# Reading an Antibody Interface, One Substitution at a Time

The target is GTP cyclohydrolase from Actinomycetes, an enzyme named for its action on GTP; the chain used here may be only one domain of it.

Target sequence: MFLLLLHYDDGVLGELDALIPEHYAYVDRHMEAGTFLLTARRDPRVGGVILADGTDRARIEEITAEDPFLRTGRVRYEIIAIEPTRSALAGITV

The site combines helix residues (Glu15, Arg57, Glu61 to Arg71 in part, Thr72), strand residues (His7 and Arg76 to Ile79) and loop residues (Asp9 to Gly11, Asp67, Gly73, Arg74). It is rich in charge, with greasy spots at Ala65, Leu70 and Ile79.

The binder is an antibody Fv, a heavy and a light variable domain.

Starting design, heavy then light: VH: EVQLVESGGGLVQPGGSLRLSCAASGFTVSINWIHWVRQAPGKGLEWVASILPALDYTSYADSVKGRFTISADTSKNTAYLQMNSLRAEDTAVYYCARAPTVIDSNDDYFWNPVYWGQGTLVTVSS VL: DIQMTQSPSSLSASVGDRVTITCRASQSNSRYVAWYQQKPGKAPKLLIYSDTNLASGVPSRFSGSRSGTDFTLTISSLQPEDFATYYCQQSSSSLTFGQGTKVEIK

The predicted pose of the binder on its target:
């Protein structure tokens, strides 16, 4: 399982807002596929968070590279491998 | 170790064509920004073109639009710059450079190209 | 269209001098600036990213600052190895470079 952190450059929010329909379409494809389990906007809006299922880091890197936000050249992903130990959420294997 | 190696430079007549290659190792081209940046003799750095292969996304400087094409072959982990209708002002050393889309645990957080090739010289002269 | 204008275009300085290079964006755009060092026959090397942060392995005599659309690279005590050309740069899906500043050590 992976925790994906999106990091936004300062002052990019206007460009990102214009891309939101494409970004949500990308997110929804991977939610329907069962790969993305949760997405969230960081507060303050310096980035985003995605909880992703899977064990193949190389595949997760390919999926993050599909994000239309990357066209700005001002968004980066951080990929943190995690092993769930406890969960109150359905669909998480411990 | 991250490396980029440019090749394909040489002497060509005006109106001619060349294809430059940027062979990458230590990272996957498909998920990274690859930029071409050129430097005319005694001049500054000039951005030429960029590709993000996973999005099939390209962008070009106005000075090269319609003449140059950036592409990537992910099976060879190589980016290319096809240069057509070459002019004397295209004479330069051409660098390729990598800017990552994923934060590497061994590198500082960057939005900028950090890894550059050694450059390949293109000379357009009659 | 964003332009990055560097000044001066060249300067001469002695070892130990404080050197300041300025880069101006043509309009406010809230984008971060990077600084590169380039020596003859070599590819550019990243010195400063995000206006003020030292890249890995860069000596602490290099520093960056921002005031509005003005960006500054400072070398607090110039060393013999610092003679080079310096470029400011902004990133998006494209790269915008300043025209460069050549630092000559006499």
């Amino acid at each position: 399982m992976f925790l994906l952190l999106l990091h936004y450059d300062d002052g990019v929010l206007g460009e990102l807002d214009a891309l939101i329909p494409e970004h949500y379409a990308y997110v929804d494809r991977h939610m329907e596929a069962g790969t993305f389990l949760l997405t969230a906007r960081r507060d303050p809006r310096v980035g985003g968070v995605i909880l992703a299922d899977g064990t193949d880091r190389a595949r997760i890197e390919e999926i993050t590279a599909e994000d239309p936000f990357l066209r700005t050249g001002r968004v980066r992903y951080e990929i943190i491998a995690i092993e769930p130990t406890r969960s109150a959420l359905a669909g998480i294997t411990v | 170790e991250v490396q980029l190696v440019e090749s394909g430079g040489g002497l060509v007549q005006p109106g001619g064509s060349l294809r430059l290659s940027c062979a990458a190792s230590g990272f996957t081209v498909s998920i990274n920004w690859i930029h071409w940046v050129r430097q005319a003799p005694g001049k500054g750095l000039e951005w030429v073109a960029s590709i993000l292969p996973a999005l099939d996304y390209t962008s070009y400087a106005d000075s090269v639009k319609g003449r140059f094409t950036i592409s990537a072959d992910t099976s060879k982990n190589t980016a290319y710059l096809q240069m057509n209708s070459l002019r004397a002002e295209d004479t330069a050393v051409y660098y390729c450079a990598r800017a990552p889309t994923v934060i590497d645990s061994n590198d500082d957080y960057f939005w900028n190209p950090v890894y550059w090739g050694q450059g390949t010289l293109v000379t357009v002269s009659s | 269209d964003i332009q990055m204008t560097q000044s001066p275009s060249s300067l001469s300085a002695s070892v130990g001098d404080r050197v300041t290079i300025t880069c101006r964006a043509s309009q406010s755009n809230s984008r971060y600036v990077a600084w590169y060092q380039q020596k003859p026959g070599k590819a550019p090397k990243l010195l400063i990213y995000s206006d003020t942060n030292l890249a890995s392995g860069v000596p602490s005599r290099f520093s960056g600052s921002r005031s509005g659309t003005d960006f500054t690279l400072t070398i607090s005590s110039l060393q013999p190895e610092d003679f080079a050309t310096y470029y400011c740069q902004q990133s998006s899906s494209s790269l915008t470079f300043g025209q460069g500043t050549k630092v000559e050590i006499k």

Residues are numbered sequentially along each chain, not by an antibody scheme. Every structure and every change in binding here is computed, not measured, so whether any of these designs truly binds is unknown. Each variant is compared with the reference, the best design so far, which is at first the starting design.

## 1. Heavy Leu55 to Ile, heavy Phe110 to Leu

Problem: Heavy Leu55, in CDR-H2, packs against target Glu66, Asp67, Pro68 and Leu70. Heavy Phe110, in CDR-H3, lies on target Arg76. If we introduced Leu55 to Ile and Phe110 to Leu together, should we expect the binder to improve?

Solution: No, expect no meaningful change; the reference stays. Ile55 still touches Glu66 and Leu70 and adds Arg71, while the backbone of Leu110 hydrogen-bonds to Arg76. Both substitutions keep a greasy side chain, which may be why the prediction hardly moves.

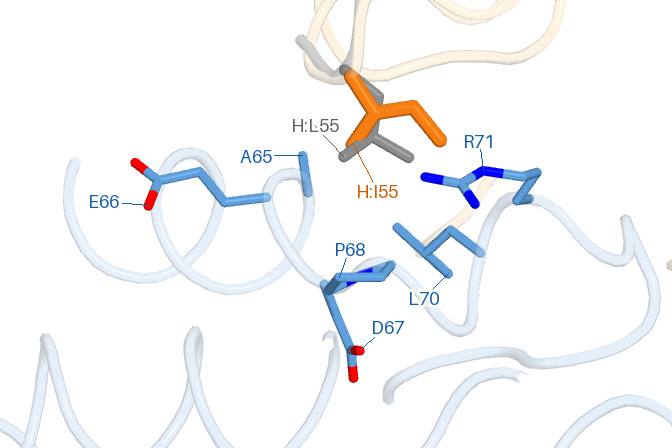
Heavy Leu55 to Ile near target Glu66, Leu70 and Arg71, with the old side chain gray, the new one orange and the target's residues blue. The close-ups each come from a single predicted structure, whose polar contacts are dashed; a bond that most other predictions lack is treated as absent in the text.

## 2. Heavy Leu55 to His

Problem: The same leucine is exchanged for a polar ring. Will Leu55 to His let the binder engage the target more strongly?

Solution: No, far less strongly, by prediction, and the reference stays. The model finds no dependable placement for His55, so there are no new contacts to read. Perhaps a ring is awkward where a flexible chain sat before.

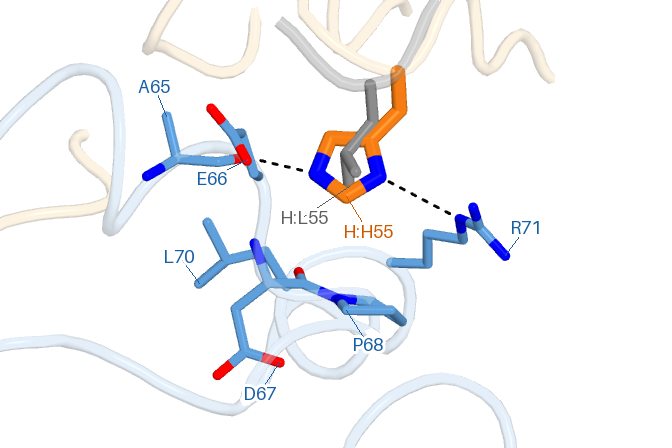
Heavy Leu55 to His beside target Glu66, Asp67, Pro68 and Leu70.

## 3. Heavy Tyr57 to Asn, heavy Thr101 to Glu

Problem: Heavy Tyr57, in CDR-H2, packs on target Arg71. Heavy Thr101, in CDR-H3, rests on Leu70 and pairs backbone to backbone with Tyr77. Is the pair Tyr57 to Asn and Thr101 to Glu something I'd regret ordering, binding-wise?

Solution: Probably; binding is predicted to get much worse, so the reference stays. Neither new residue has a trustworthy modelled position. A charged glutamate is a plausible mismatch for greasy Leu70, but the two substitutions came together and the blame can't be divided.

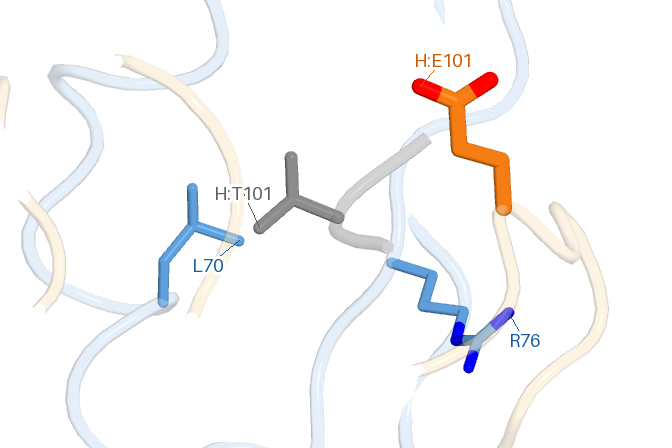
Heavy Thr101 to Glu, laid onto the earlier design's pose, near target Leu70 and Arg76.

## 4. Heavy Leu55 to Phe

Problem: Back in CDR-H2, Leu55 still covers Glu66, Asp67, Pro68 and Leu70. If we introduced Leu55 to Phe, should we expect the binder to improve?

Solution: No, expect a steep decline; the reference stays. Phe55 is greasy like leucine, yet the model cannot place it with any assurance. Since His55 fares just as poorly, the bulk of a ring is a reasonable suspect.

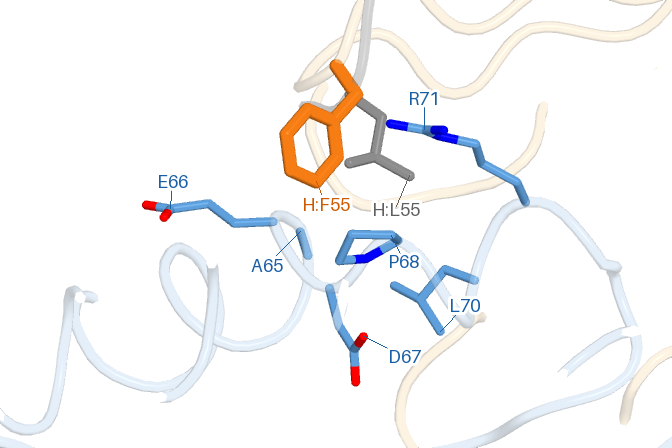
Heavy Leu55 to Phe beside target Glu66, Asp67, Pro68 and Leu70.

## 5. Heavy Leu55 to Gln

Problem: Now the leucine gives way to a flexible, polar chain without a ring. Will Leu55 to Gln let the binder engage the target more strongly?

Solution: Yes, far more strongly, according to the prediction, and this variant becomes the reference. The Gln55 side chain hydrogen-bonds to the backbone of Ala65, Glu66 and Asp67 and also to Arg71, while still packing on Glu66. The likely gain is polarity: glutamine can satisfy polar groups that leucine could only cover.

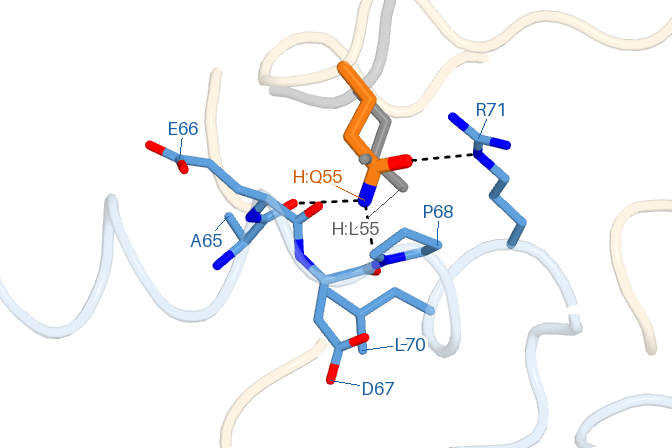
Heavy Leu55 to Gln among target Ala65, Glu66, Asp67 and Arg71.

## 6. Heavy Leu52 to Pro

Problem: With Gln55 in place, attention moves to heavy Leu52, also in CDR-H2, which packs on target Leu70. Is Leu52 to Pro something I'd regret ordering, binding-wise?

Solution: Probably; binding is expected to get far worse, and the reference stays. No convincing pose emerges for Pro52. Proline stiffens a backbone, so it may disturb the shape of the loop as well as lose leucine's side chain.

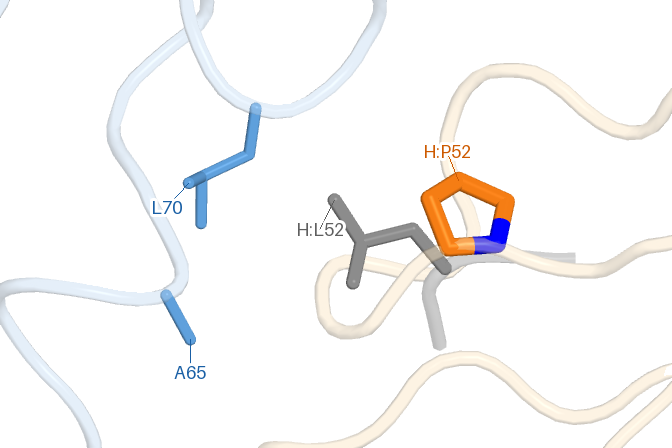
Heavy Leu52 to Pro near target Ala65 and Leu70.

## 7. Heavy Ile103 to Leu, light Ser92 to Asn

Problem: Heavy Ile103, in CDR-H3, packs on target His7 and Arg76 and pairs through its backbone with Tyr77. Light Ser92, in CDR-L3, only grazes Thr72, Gly73 and Arg74. If we introduced Ile103 to Leu and Ser92 to Asn together, should we expect the binder to improve?

Solution: No, expect no meaningful change; the reference stays. Leu103 keeps the backbone pairing and touches Arg76 and Glu78, Asn92 settles on Arg74, and light Tyr32 gains a hydrogen bond to Asp10. Leucine and isoleucine are similar in size and greasiness, which fits the flat result.

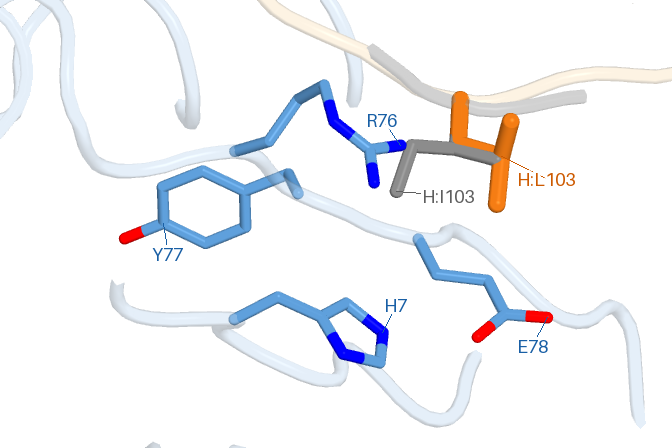
Heavy Ile103 to Leu near target His7, Arg76, Tyr77 and Glu78.

## 8. Heavy Leu52 to Tyr

Problem: Leu52 packs on Leu70, with Ala65 close by. Will Leu52 to Tyr let the binder engage the target more strongly?

Solution: No, less strongly, the model predicts, and the reference stays. Tyr52 keeps Leu70 and its side chain gains a hydrogen bond to the backbone of Ala65. Meanwhile heavy Ile31 loses Glu61 and Glu62, and Gln55 trades its packing on Glu66 for Arg71. The larger residue may be crowding its neighbours.

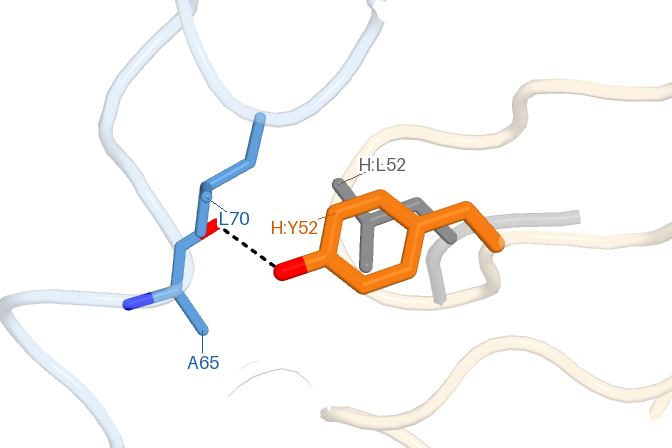
Heavy Leu52 to Tyr beside target Ala65 and Leu70.

## 9. Heavy Leu52 to Phe, light Ser30 to Ala

Problem: Leu52 is again the greasy contact to Leu70. Light Ser30, in CDR-L1, packs on target Gly11, and its backbone hydrogen-bonds to Arg74. Is the pair Leu52 to Phe and Ser30 to Ala something I'd regret ordering, binding-wise?

Solution: Probably; binding is predicted to get worse, and the reference stays. Phe52 touches both Ala65 and Leu70, but Ala30 holds no steady contact, and Ile31 and Gln55 again lose packing on the target. Light Arg31 does gain a salt bridge with Asp10. Crowding by Phe52 is possible, though the pairing leaves the cause open.

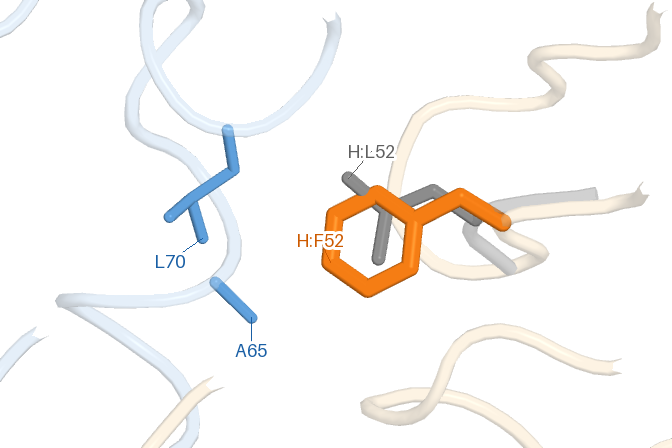
Heavy Leu52 to Phe beside target Ala65 and Leu70.

## 10. Heavy Leu52 to His

Problem: Here the Leu70 contact is offered a smaller, more polar ring. If we introduced Leu52 to His, should we expect the binder to improve?

Solution: No, expect a large decline; the reference stays. The modelled placement of His52 is too uncertain to interpret. A polar ring is probably a poor substitute for leucine against greasy Leu70.

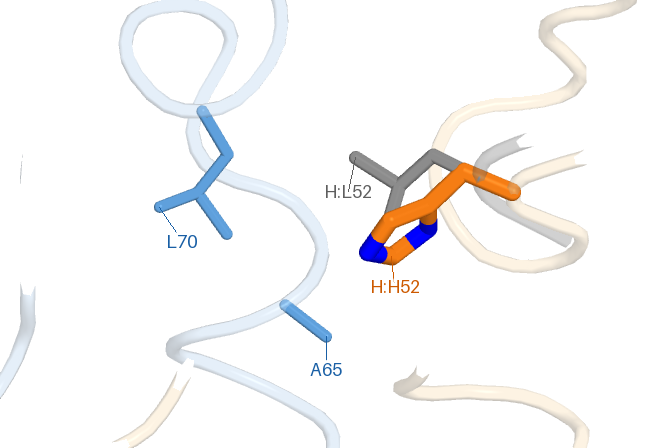
Heavy Leu52 to His near target Ala65 and Leu70.

## 11. Heavy Phe110 to Asp

Problem: In the current reference, heavy Phe110 of CDR-H3 merely brushes target Arg76. Will Phe110 to Asp let the binder engage the target more strongly?

Solution: Yes, more strongly, by prediction, and the new reference carries Asp110 alongside Gln55. Asp110 itself makes only slight contact with Asp9 and Arg76, while light Tyr32 gains a hydrogen bond to Asp10. Attraction between the acid and positively charged Arg76 may help, but contacts this light don't fully explain the gain.

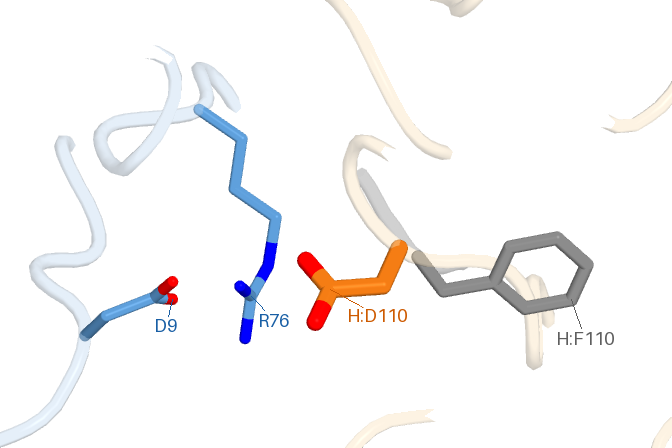
Heavy Phe110 to Asp near target Asp9 and Arg76.

## 12. Heavy Trp111 to Phe

Problem: Next door in CDR-H3, heavy Trp111 packs on target Gly73 and Arg76. Is Trp111 to Phe something I'd regret ordering, binding-wise?

Solution: Not really; predicted binding is unchanged, and the reference stays. Phe111 has only fleeting contact with the same two residues. The smaller ring reaches less, so tryptophan's packing here is perhaps worth little.

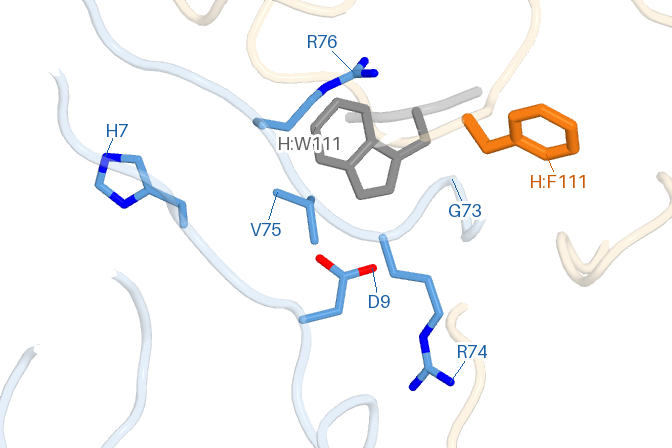
Heavy Trp111 to Phe near target Gly73, Arg74 and Arg76.

## 13. Heavy Leu52 to Trp

Problem: Leu52 still sits on Leu70. If we introduced Leu52 to Trp, should we expect the binder to improve?

Solution: No, expect a large decline; the reference stays. The model offers no firm position for Trp52. Tryptophan is the bulkiest side chain of all, so lack of room is the likeliest reason.

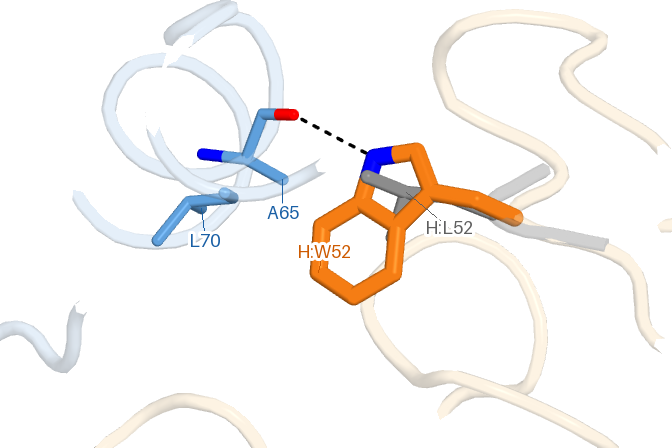
Heavy Leu52 to Trp beside target Ala65 and Leu70.

## 14. Heavy Tyr57 to Phe

Problem: Heavy Tyr57 packs on target Arg71, and this substitution removes only its hydroxyl group. Will Tyr57 to Phe let the binder engage the target more strongly?

Solution: No, about as strongly, the prediction says, and the reference stays. Phe57 still packs on Arg71, and the backbone of heavy Tyr109 gains a hydrogen bond to Arg76. The ring appears to matter more than the hydroxyl.

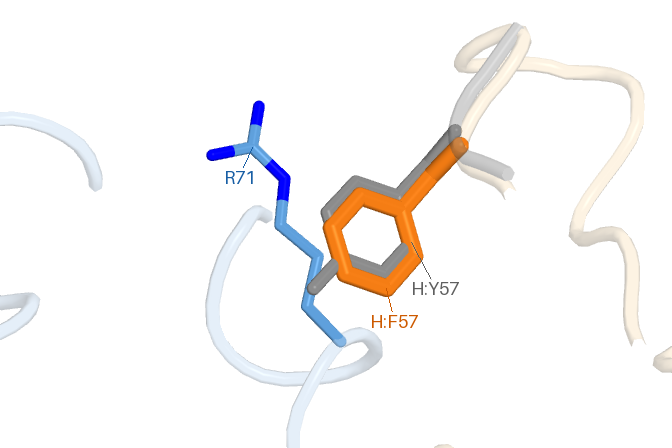
Heavy Tyr57 to Phe against target Arg71.

## 15. Heavy Tyr57 to Lys, heavy Thr101 to Ser

Problem: Tyr57 covers Arg71, while Thr101 touches Leu70 and pairs with the backbone of Tyr77. Is the pair Tyr57 to Lys and Thr101 to Ser something I'd regret ordering, binding-wise?

Solution: Probably; binding is expected to get much worse, and the reference stays. Neither new residue is placed reliably. Lysine would bring positive charge towards positive Arg71, a plausible source of trouble, but the effect of Ser101 cannot be separated from it.

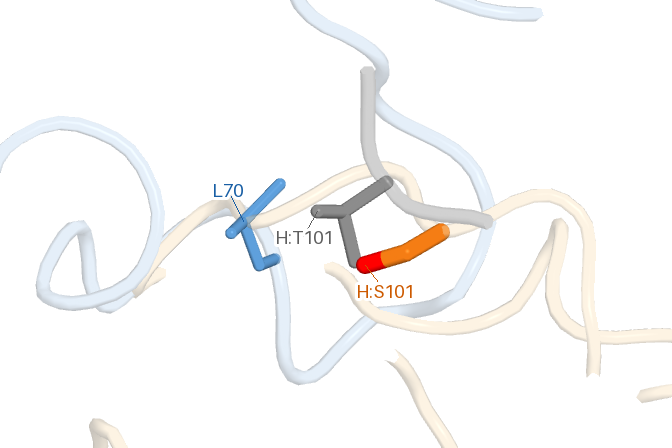
Heavy Thr101 to Ser, laid onto the earlier design's pose, near target Leu70.

## 16. Heavy Trp111 to His, heavy Pro113 to Thr

Problem: Trp111 packs on Gly73 and Arg76; heavy Pro113, further along CDR-H3, has no steady contact with the target. If we introduced Trp111 to His and Pro113 to Thr together, should we expect the binder to improve?

Solution: Yes, improvement expected, and both substitutions join the reference. Neither His111 nor Thr113 holds a lasting contact, but heavy Ser105 gains a hydrogen bond to Glu78. The loop may have resettled; the contacts don't say how, or which substitution matters.

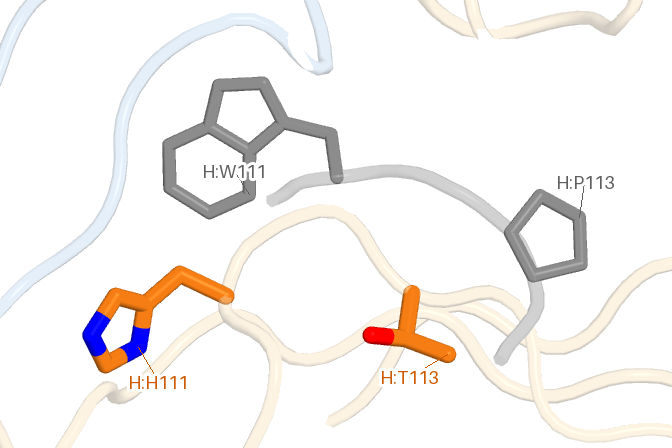
Heavy Trp111 to His and Pro113 to Thr, with the old binder laid onto the new pose and no target residue close enough to be drawn.

## 17. Heavy Ile31 to Leu

Problem: Heavy Ile31, in CDR-H1, packs on target Glu61, Glu62 and Ala65. Will Ile31 to Leu let the binder engage the target more strongly?

Solution: No, about as strongly, by prediction, and the reference stays. Leu31 keeps only Glu61. The two side chains are alike in size and greasiness, which may explain why the lost contacts cost so little.

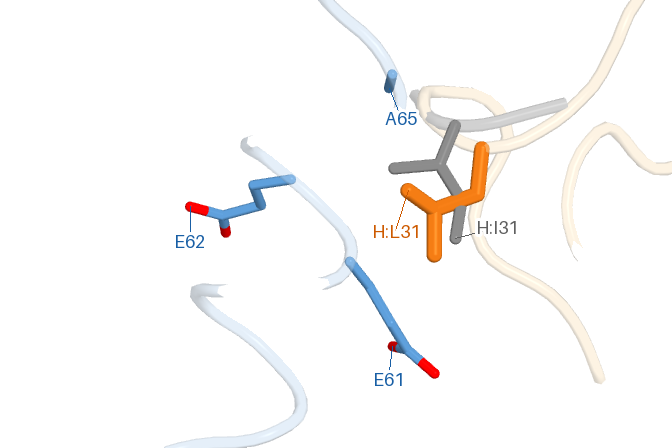
Heavy Ile31 to Leu near target Glu61, Glu62 and Ala65.

## 18. Light Ser92 to Ala

Problem: Light Ser92, in CDR-L3, lightly touches Thr72, Gly73 and Arg74. Is Ser92 to Ala something I'd regret ordering, binding-wise?

Solution: Not really; binding is predicted to be unchanged, and the reference stays. Ala92 packs on Arg74. The serine hydroxyl seems dispensable here.

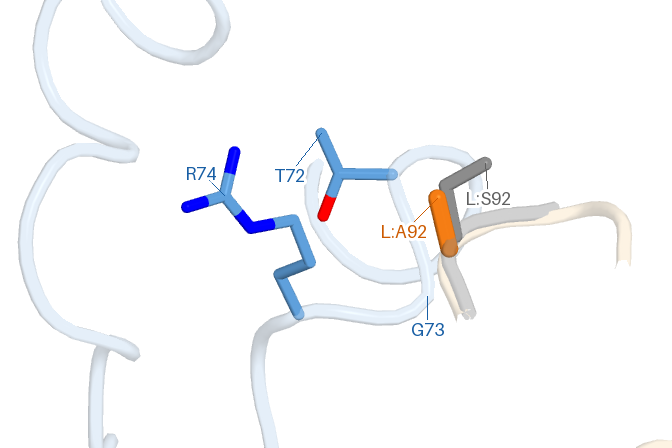
Light Ser92 to Ala near target Thr72, Gly73 and Arg74.

## The best design, and what this target wants

The overall best is the variant from the sixteenth trial, carrying heavy Gln55, Asp110, His111 and Thr113. It is predicted to bind far more strongly than the starting design.

Final design, heavy then light: VH: EVQLVESGGGLVQPGGSLRLSCAASGFTVSINWIHWVRQAPGKGLEWVASILPAQDYTSYADSVKGRFTISADTSKNTAYLQMNSLRAEDTAVYYCARAPTVIDSNDDYDHNTVYWGQGTLVTVSS VL: DIQMTQSPSSLSASVGDRVTITCRASQSNSRYVAWYQQKPGKAPKLLIYSDTNLASGVPSRFSGSRSGTDFTLTISSLQPEDFATYYCQQSSSSLTFGQGTKVEIK

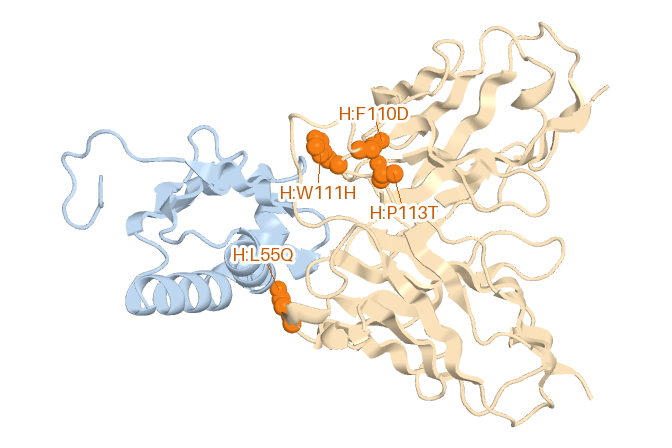
The whole final complex, target pale blue and binder pale orange, with the side chains that differ from the start as orange spheres.

The predictions favor a flexible, polar side chain at heavy 55, where glutamine reaches the backbone of Ala65, Glu66 and Asp67 as well as Arg71. Leucine and isoleucine are tolerated there, but the rings of histidine and phenylalanine are best avoided.

At heavy 52 they favor keeping leucine against Leu70. Every replacement tried is predicted to be worse, whether proline or an aromatic ring, though phenylalanine was tested only alongside a light-chain change.

Heavy 57 wants an aromatic ring over Arg71, with or without the hydroxyl. Asparagine and lysine look risky, as do glutamate and serine at heavy 101, but those were tested only in pairs. Heavy 31 and 103 accept either isoleucine or leucine, with the change at 103 tested in company.

Near Arg76, an acid at heavy 110 is favored over phenylalanine. Heavy 111 does not seem to need a large aromatic residue, although the benefit of histidine there is tied to threonine at 113. Light 92 is permissive.

Other contacts were never varied: heavy Trp33 on Arg71 and Gly73, heavy Val102 on Ile79, and light Arg31 in its salt bridge with Glu15. Keeping them is the cautious choice, not a tested lesson.